# Binder replacements against a Flavobacterium PAS domain-containing protein

The target is a PAS domain-containing protein from an unclassified Flavobacterium.

Target sequence: MGILKGPDHVYELANELYLQLIDKRDIIGKTVKEVLPELETQGIFEILDTVYRTGETFSANEMLIKLDRYGNGKLVDAYLNFIYQAHRDANNNIDGILFFANDVTEQVLSRKKSKKEKKCIRI

Starting design, the first template: SSSERLLEWLKTGFVNFLKIMPNVTRDEVEEIIDDLESRAKEKGVSETLIKNFVEFLKKKAEKKFSQ

In silico complex, binder last:
């Protein structure tokens, strides 16, 4: 869970669960682009910009996202459930985004493994 | 008010979080509730409004895990 501020999506809040998910520290005051530049080619900044422009909530279920979790340039596959929800100030202007993200990779891979085993059983 | 708008935003976000993340644990939900409470305190929300806010979040969480 966290909060992004302004049109450049600056981290204003990030809880421990989120920091563990991305394996990063000291992200407050940085943009999402600065912390997770690998998201630029994955459509995430377009989604954030659309939420910020329209105020329409975005959600994804089991979306494949590639993360540079270890900071070594090697991307790790993660299946994420996430939501972006715009905040409106007293003047009804959008000024930030509340986000939640959950790593569901284990559930996705377990389901895919069960599906393969079901095919193999039928002889 | 500013406090009430903040709390409505956080409440709506939490309810949506519970709907779209069916695999979250009780411990993870409790951590999110604590983080939301801390955010409300940081923004200077009154003790009375925070108490009612936390009670709302806990009630929604109990409903989710009792089903």
């Amino acid at each position: 869970m966290g909060i992004l501020k302004g049109p450049d999506h600056v981290y204003e809040l990030a809880n421990e669960l989120y920091l563990q998910l991305i394996d990063k520290r000291d992200i407050i005051g940085k943009t999402v682009k600065e912390v997770l530049p690998e998201l630029e080619t994955q459509g995430i900044f377009e989604i954030l910009d659309t939420v910020y422009r329209t105020g329409e909530t975005f959600s994804a279920n089991e979306m494949l996202i590639k993360l540079d979790r270890y900071g070594n340039g090697k991307l790790v596959d993660a299946y994420l459930n996430f939501i972006y929800q715009a905040h409106r100030d007293a003047n009804n202007n959008i000024d930030g985004i509340l986000f939640f993200a959950n790593d569901v990779t284990e559930q996705v891979l377990s389901r895919k493994k069960s599906k393969k085993e079901k095919k193999c059983i039928r002889i | 008010s500013s406090s009430e708008r903040l709390l409505e935003w956080l409440k709506t976000g939490f309810v949506n979080f519970l709907k779209i993340m069916p695999n979250v644990t009780r411990d993870e939900v409790e951590e999110i509730i604590d983080d939301l409470e801390s955010r409300a305190k940081e923004k200077g929300v009154s003790e009375t409004l925070i108490k009612n806010f936390v009670e709302f979040l806990k009630k929604k969480a109990e409903k989710k895990f009792s089903q």

Nothing here was measured: the structures and the effects on binding are all computational predictions.

## Round 1: R5→L/G13→A

Affinity class for R5→L/G13→A, as predicted: heavily compromised. The template stayed as it was. Both residues sat on the binder's helix 1. R5 had rested against the target's A90, while G13 had offered a backbone H-bond to Q85. With both replaced, the model gave no reliable placement, so the new contacts could not be read. Leucine lacks arginine's charge and alanine is bulkier than glycine; either change may have hurt.

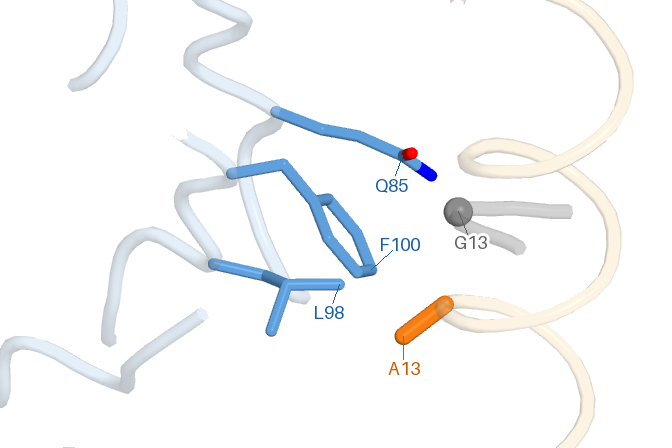
Close-up of G13→A with the old side chain in gray, the new one in orange and target residues Q85, L98 and F100 in blue. Only one of the repeated predictions is pictured each time, with dashes for its possible hydrogen bonds; the discussion ignores those that don't recur across predictions.

## Round 2: N23→Y/I32→N

The N23→Y/I32→N double mutation was predicted to boost affinity for the target, and it became the new template. N23, in the loop after helix 1, had touched only the target's Q107; Y23 reached V104 as well. On helix 2, I32 had packed against M1, L17 and F100. N32 kept F100 and gained an H-bond to N15, a polar partner that isoleucine's side chain could not have bonded. D35 lost its contact with M1. The round did not separate the two replacements.

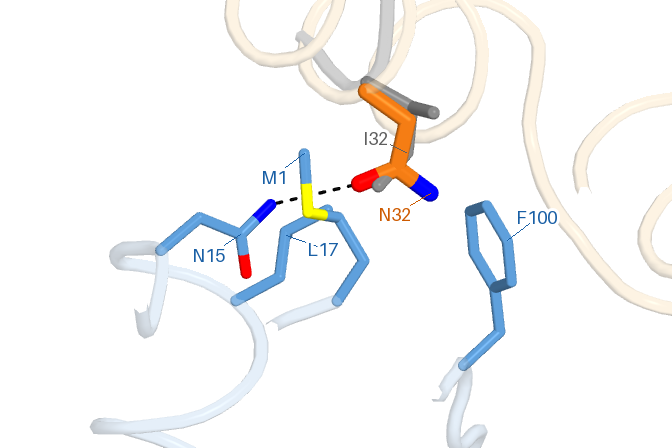
Close-up of I32→N with target residues M1, N15, L17 and F100.

## Round 3: T12→S/N16→E/M21→F

With T12→S/N16→E/M21→F, the predicted hold of the binder on the target tightened, and the triple change was carried forward. On helix 1, S12 made an H-bond to the target's Q85, where T12 had only packed. E16 still lay against I83 but lost N16's H-bond to Q85. In the loop, F21 kept all of M21's neighbors (N81, F82, F100, A101 and N102) and added I83. A large aromatic ring probably suited this largely hydrophobic patch, though its share of the gain is unknown.

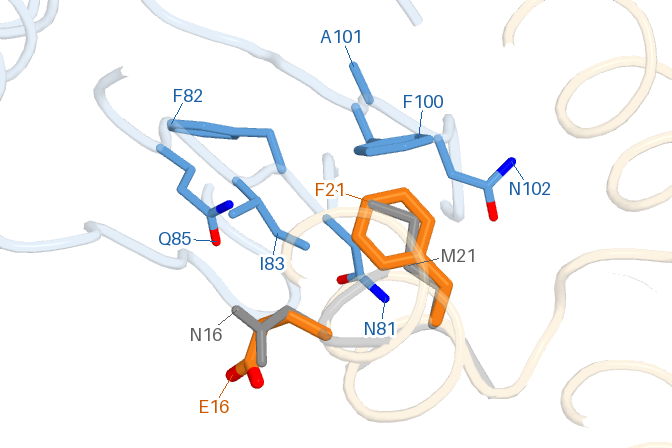
Close-up of M21→F and N16→E with target residues N81, F82, I83, Q85, F100, A101 and N102.

## Round 4: F14→H/R39→P

F14→H/R39→P yielded a binder that, compared to the template, was predicted to grip the target far less firmly. It was dropped. F14, on helix 1, had made only slight contact with the target's F100. R39, on helix 2, had done more, packing on I3, E12 and L13 and forming a salt bridge with E12. No trustworthy pose came back for the variant. Proline cannot carry arginine's charge and tends to disrupt helices, a likely but unproven part of the loss.

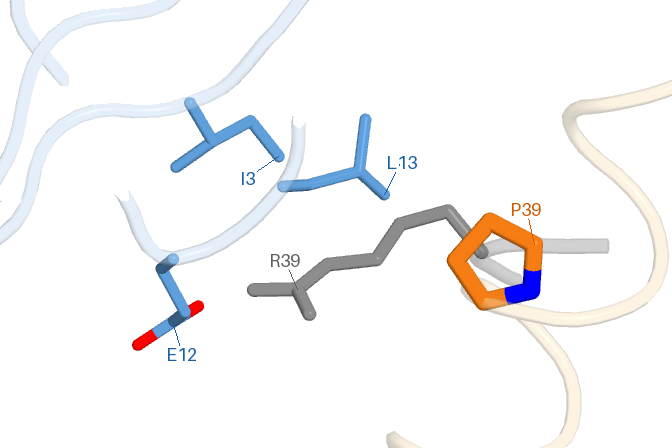
Close-up of R39→P, the variant laid onto the earlier design's pose, with target residues I3, E12 and L13.

## Round 5: S12→V/Y23→H

Affinity class for S12→V/Y23→H: strongly compromised, by prediction, so the template did not change. S12 had held an H-bond to the target's Q85 from helix 1, and Y23 had packed on V104 and Q107 from the loop. The model could not settle on a binding arrangement for the pair, leaving no new contacts to compare. Valine's side chain cannot form an H-bond, which may have cost the binder its link to Q85.

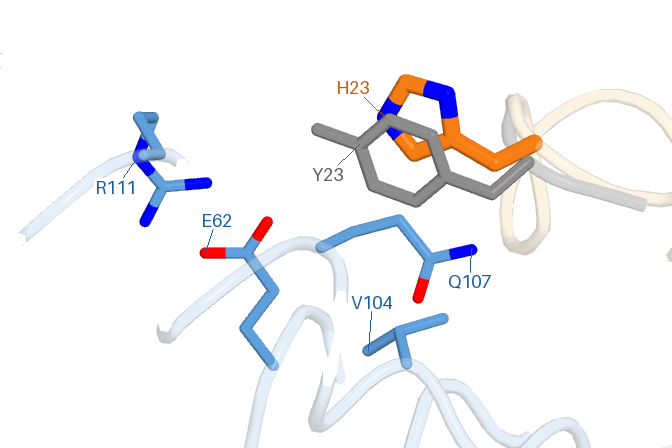
Close-up of Y23→H, the variant laid onto the earlier design's pose, with target residues E62, V104, Q107 and R111.

## Round 6: I20→N/R39→Y

The I20→N/R39→Y double mutation was predicted to boost affinity for the target and became the new template. N20, on helix 1, still packed on the target's I83, as I20 had. On helix 2, Y39 kept R39's contacts with I3, E12 and L13 and exchanged the salt bridge to E12 for an H-bond. The binder's K43 then formed its own salt bridge with E12. W9 lost packing on Q85, and E16 lost I83. Tyrosine probably suited this mixed site by being both aromatic and polar.

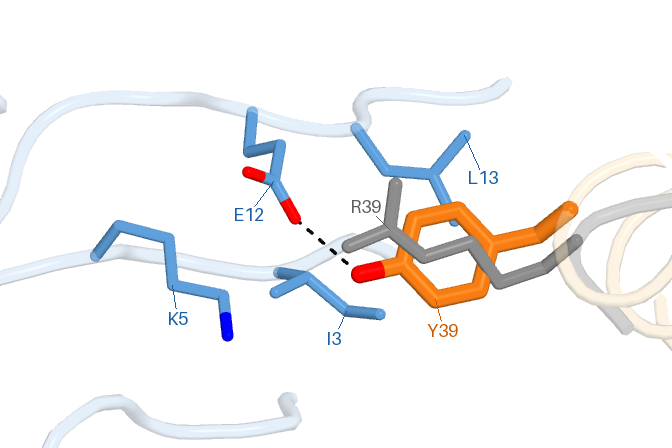
Close-up of R39→Y with target residues I3, K5, E12 and L13.

## Round 7: G13→L/F21→M/D35→T

With G13→L/F21→M/D35→T, the predicted hold of the binder on the target loosened greatly, and the template stood. L13 packed on the target's Q85, L98 and F100, which G13 had only grazed. M21 lost F21's contact with A101. T35, on helix 2, kept D35's H-bond to N15 and added M1 and L13, while E31 gained H-bonds to the backbone of E16 and L17. Elsewhere, R5 lost D89 and A90, W9 lost I3, and K43 came close to the target's K5. That meeting of like charges may have contributed.

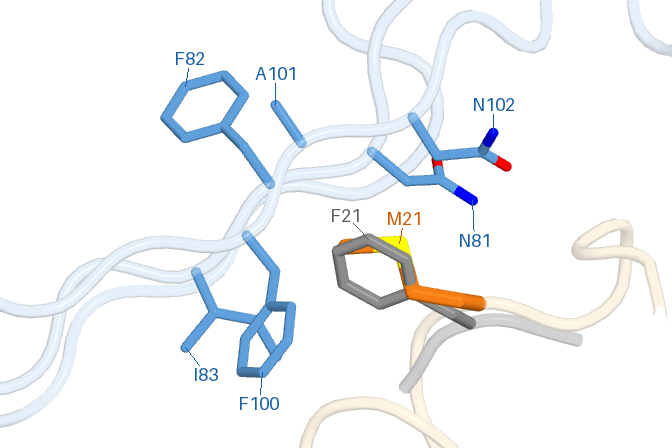
Close-up of F21→M with target residues N81, F82, I83, F100, A101 and N102.

## Round 8: E28→D/Y39→D

E28→D/Y39→D yielded a binder that, compared to the template, was predicted to grip the target much less firmly. It was not kept. Both positions lay on helix 2: E28 had packed on the target's L17, and Y39 had packed on I3, E12 and L13 with an H-bond to E12. The variant's placement was too uncertain to interpret. At position 39, an acidic side chain would probably have been repelled by the acidic E12.

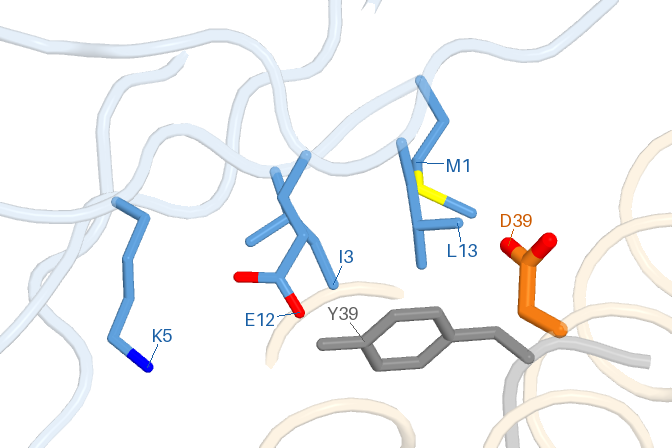
Close-up of Y39→D with target residues M1, I3, K5, E12 and L13.

## Round 9: N20→Y/Y39→N

Affinity class for N20→Y/Y39→N: predicted to be badly compromised, with no change of template. Y20 still packed on the target's I83. N39 kept only L13, losing I3 and both the packing and the H-bond at E12. Two new H-bonds, from G13's backbone to Q85 and from Y23 to E62, did not rescue the design. Asparagine is smaller than tyrosine and not aromatic, which likely explains the thinner contact at position 39.

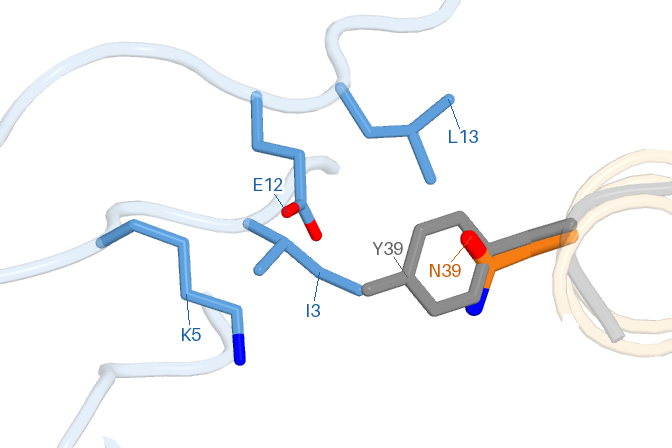
Close-up of Y39→N with target residues I3, K5, E12 and L13.

## Round 10: S12→T/N32→M/D35→T

The S12→T/N32→M/D35→T triple mutation was predicted to compromise affinity for the target severely, and the template was retained. T12 only grazed the target's Q85, without S12's H-bond. M32 still packed on M1 and F100 but lost the H-bond to N15. T35 also lost its H-bond to N15, though it gained packing on M1 and L13. E31 picked up an H-bond to N15 and W9 regained Q85, while N20 lost I83. The shortage of polar partners from positions 32 and 35 may have mattered.

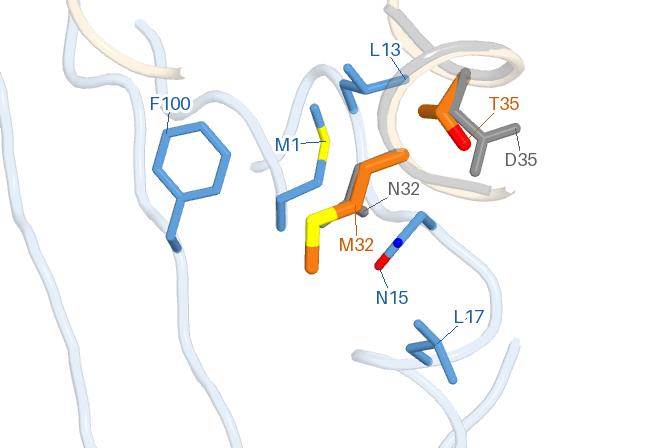
Close-up of N32→M and D35→T with target residues M1, L13, N15, L17 and F100.

## Round 11: D35→H/Y39→F

With D35→H/Y39→F, the predicted hold of the binder on the target loosened by a wide margin, so the pair was discarded. F39 packed on the target's I3, E12 and L13 just as Y39 had, but without the H-bond to E12. H35 touched M1 and N15 and lost D35's H-bond to N15. W9 gained Q85, and L10 lost L98. Phenylalanine has no hydroxyl group, so packing alone was probably not enough at position 39, although H35 may share the blame.

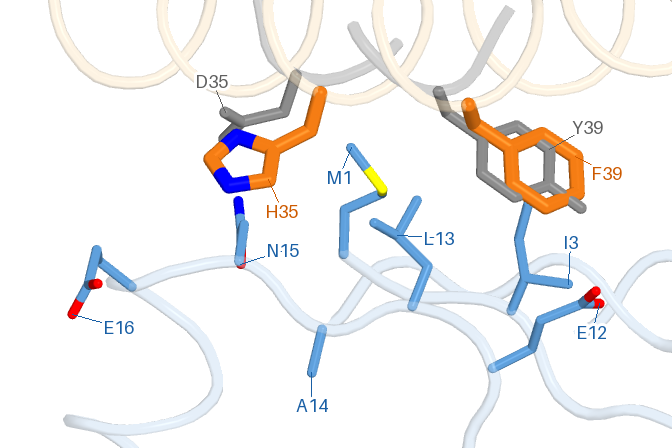
Close-up of Y39→F and D35→H with target residues M1, I3, E12, L13, A14, N15 and E16.

## Round 12: F21→I/Y23→D/E28→Q

F21→I/Y23→D/E28→Q yielded a binder that, compared to the template, was predicted to grip the target less firmly. The template was unchanged. I21 lost F21's contacts with the target's I83 and A101. D23 gave up V104 and Q107 for H-bonds to N81 and N102. Q28 still packed on L17, G13's backbone gained an H-bond to Q85, and L10 lost L98. The smaller, non-aromatic side chain at position 21 probably filled its patch less well.

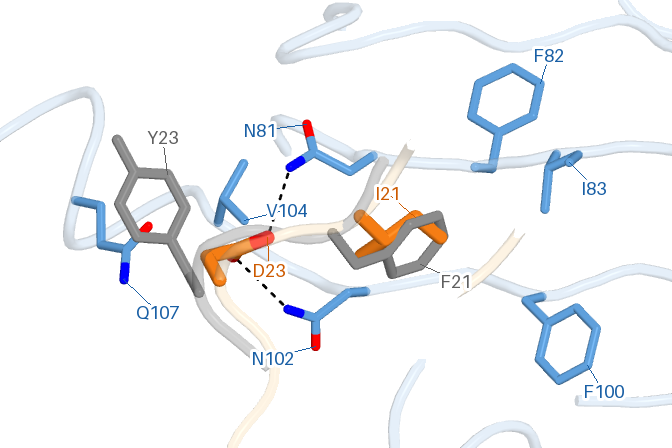
Close-up of F21→I and Y23→D with target residues N81, F82, I83, F100, N102, V104 and Q107.

## Round 13: F17→V/F21→M

Affinity class for F17→V/F21→M: compromised, according to the prediction, and the template held. V17, on helix 1, still packed on the target's F100. M21 kept N81, F82, I83 and F100 but lost A101 and N102. N20 also lost I83, and N32 lost F100, against one gain, a backbone H-bond from G13 to Q85. Replacing two aromatic side chains with smaller or more flexible ones may have weakened the hydrophobic contact.

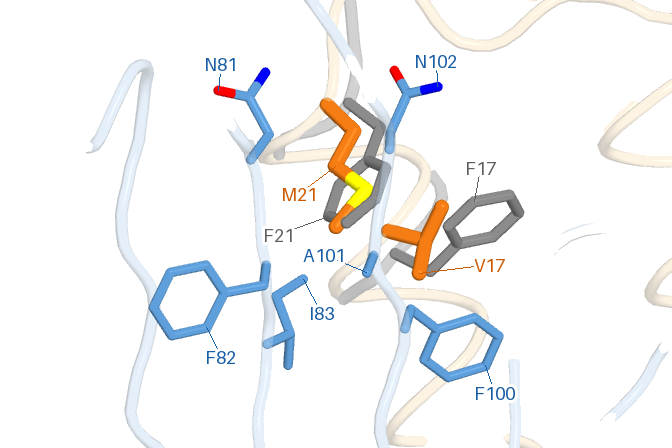
Close-up of F21→M and F17→V with target residues N81, F82, I83, F100, A101 and N102.

## Round 14: R5→V/N32→T

The R5→V/N32→T double mutation was predicted to compromise affinity for the target, and it was not adopted. R5 had packed on the target's D89 and A90; V5 made only faint contact with H87 and R88. T32 still packed on M1 and F100 but lost N32's H-bond to N15. S12 lost its H-bond to Q85, while W9 gained packing there. Losing a positive charge beside the acidic D89 may have been part of the cost.

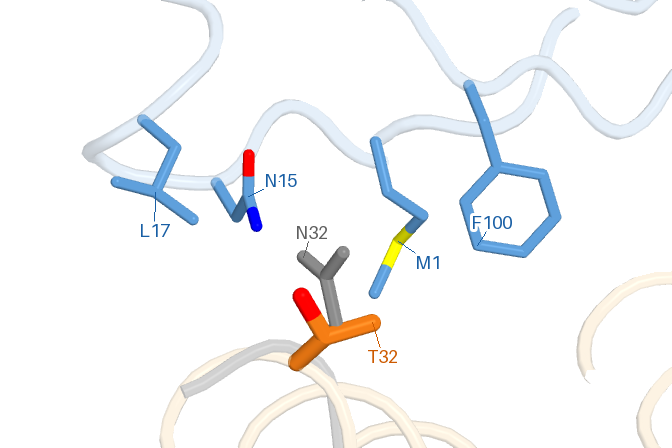
Close-up of N32→T with target residues M1, N15, L17 and F100.

## Round 15: Y23→K/N32→D/L49→Q

With Y23→K/N32→D/L49→Q, the predicted hold of the binder on the target loosened sharply, leaving the template in place. K23 lost the target's V104 and only skimmed Q107, perhaps because lysine lacks tyrosine's aromatic ring. D32 kept every listed contact of N32, including the H-bond to N15. Position 49, on helix 3, had no steady contact before or after. The contacts therefore do not fully explain so large a drop.

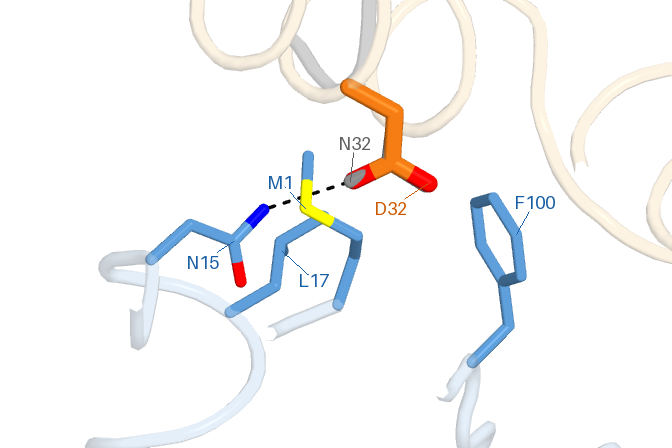
Close-up of N32→D with target residues M1, N15, L17 and F100.

## Round 16: G13→L/E31→L/Y39→F

G13→L/E31→L/Y39→F yielded a binder that, compared to the template, was predicted to grip the target far less firmly. It went no further. G13 had lain close to the target's Q85, L98 and F100, E31 had packed on L17, and Y39 had packed on I3, E12 and L13 with an H-bond to E12. No dependable pose emerged. Two polar side chains had become purely hydrophobic, a plausible cost, but the three effects cannot be separated.

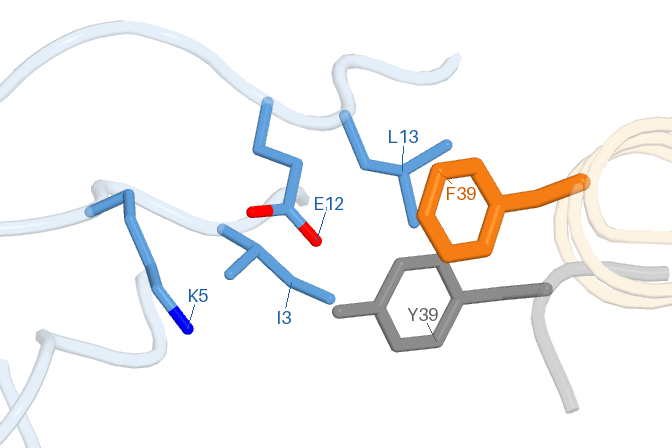
Close-up of Y39→F with target residues I3, K5, E12 and L13.

## Round 17: N20→L/E28→A

Affinity class for N20→L/E28→A: predicted to be essentially unaltered, so the template was kept. L20 packed on the target's I83 as N20 had, and A28 still touched L17. W9 gained Q85, while N32 lost F100. The retained contacts at both replaced positions fit the flat result, although opposing effects could also have canceled out.

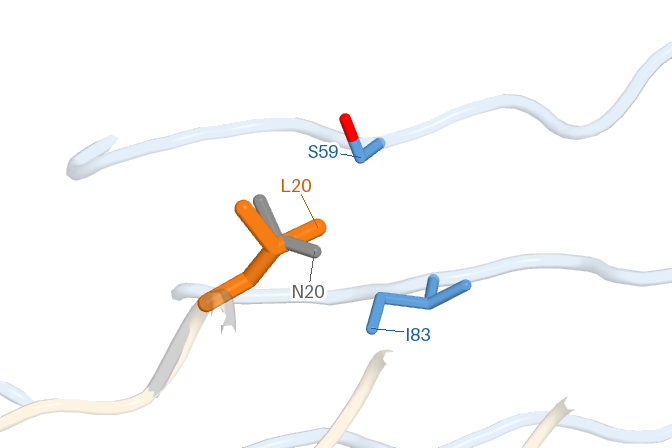
Close-up of N20→L with target residues S59 and I83.

## Final design

The best design overall was the template set in round 6. It carried T12→S, N16→E, I20→N, M21→F, N23→Y, I32→N and R39→Y, and was predicted to bind far better than the starting design.

Final sequence: SSSERLLEWLKSGFVEFLKNFPYVTRDEVEENIDDLESYAKEKGVSETLIKNFVEFLKKKAEKKFSQ

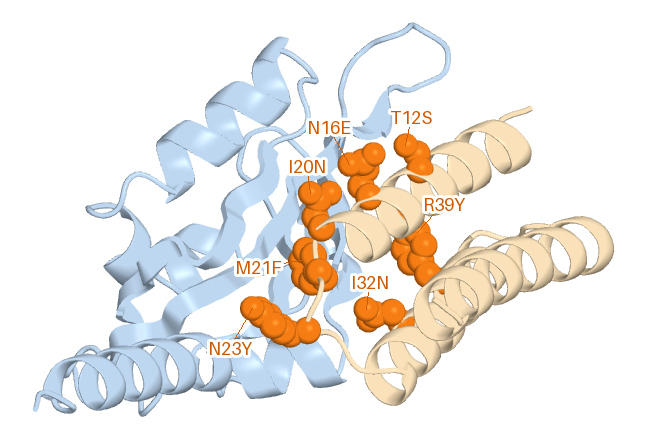
The whole final complex, with the target in pale blue, the binder in pale orange and the side chains that differ from the start as orange spheres.

## What this target wants from a binder

The predictions favor an aromatic loop residue at binder position 21, where F21 covers the target's F82, I83 and F100; methionine and isoleucine came with losses. They also favor tyrosine at 23, beside V104 and Q107, over histidine, aspartate or lysine.

On helix 2, they favor tyrosine at 39, which combines packing on I3 and L13 with an H-bond to E12. Proline, aspartate, asparagine and phenylalanine all appeared in weaker designs. N32 and D35 suit the polar N15, but D32 kept its H-bond in a much weaker design, so that bond is no guarantee.

On helix 1, W9 packs on I3, I97 and L98 and was never varied. The predictions favor keeping glycine at 13, serine at 12 facing Q85, and arginine at 5 near D89. Positions 20 and 28 look more tolerant, since leucine and alanine there together changed little.

What to avoid is bulk at 13, acid facing E12, and the loss of polar groups near N15 and E12. Every round combined replacements, so each of these lessons about a single position remains tentative.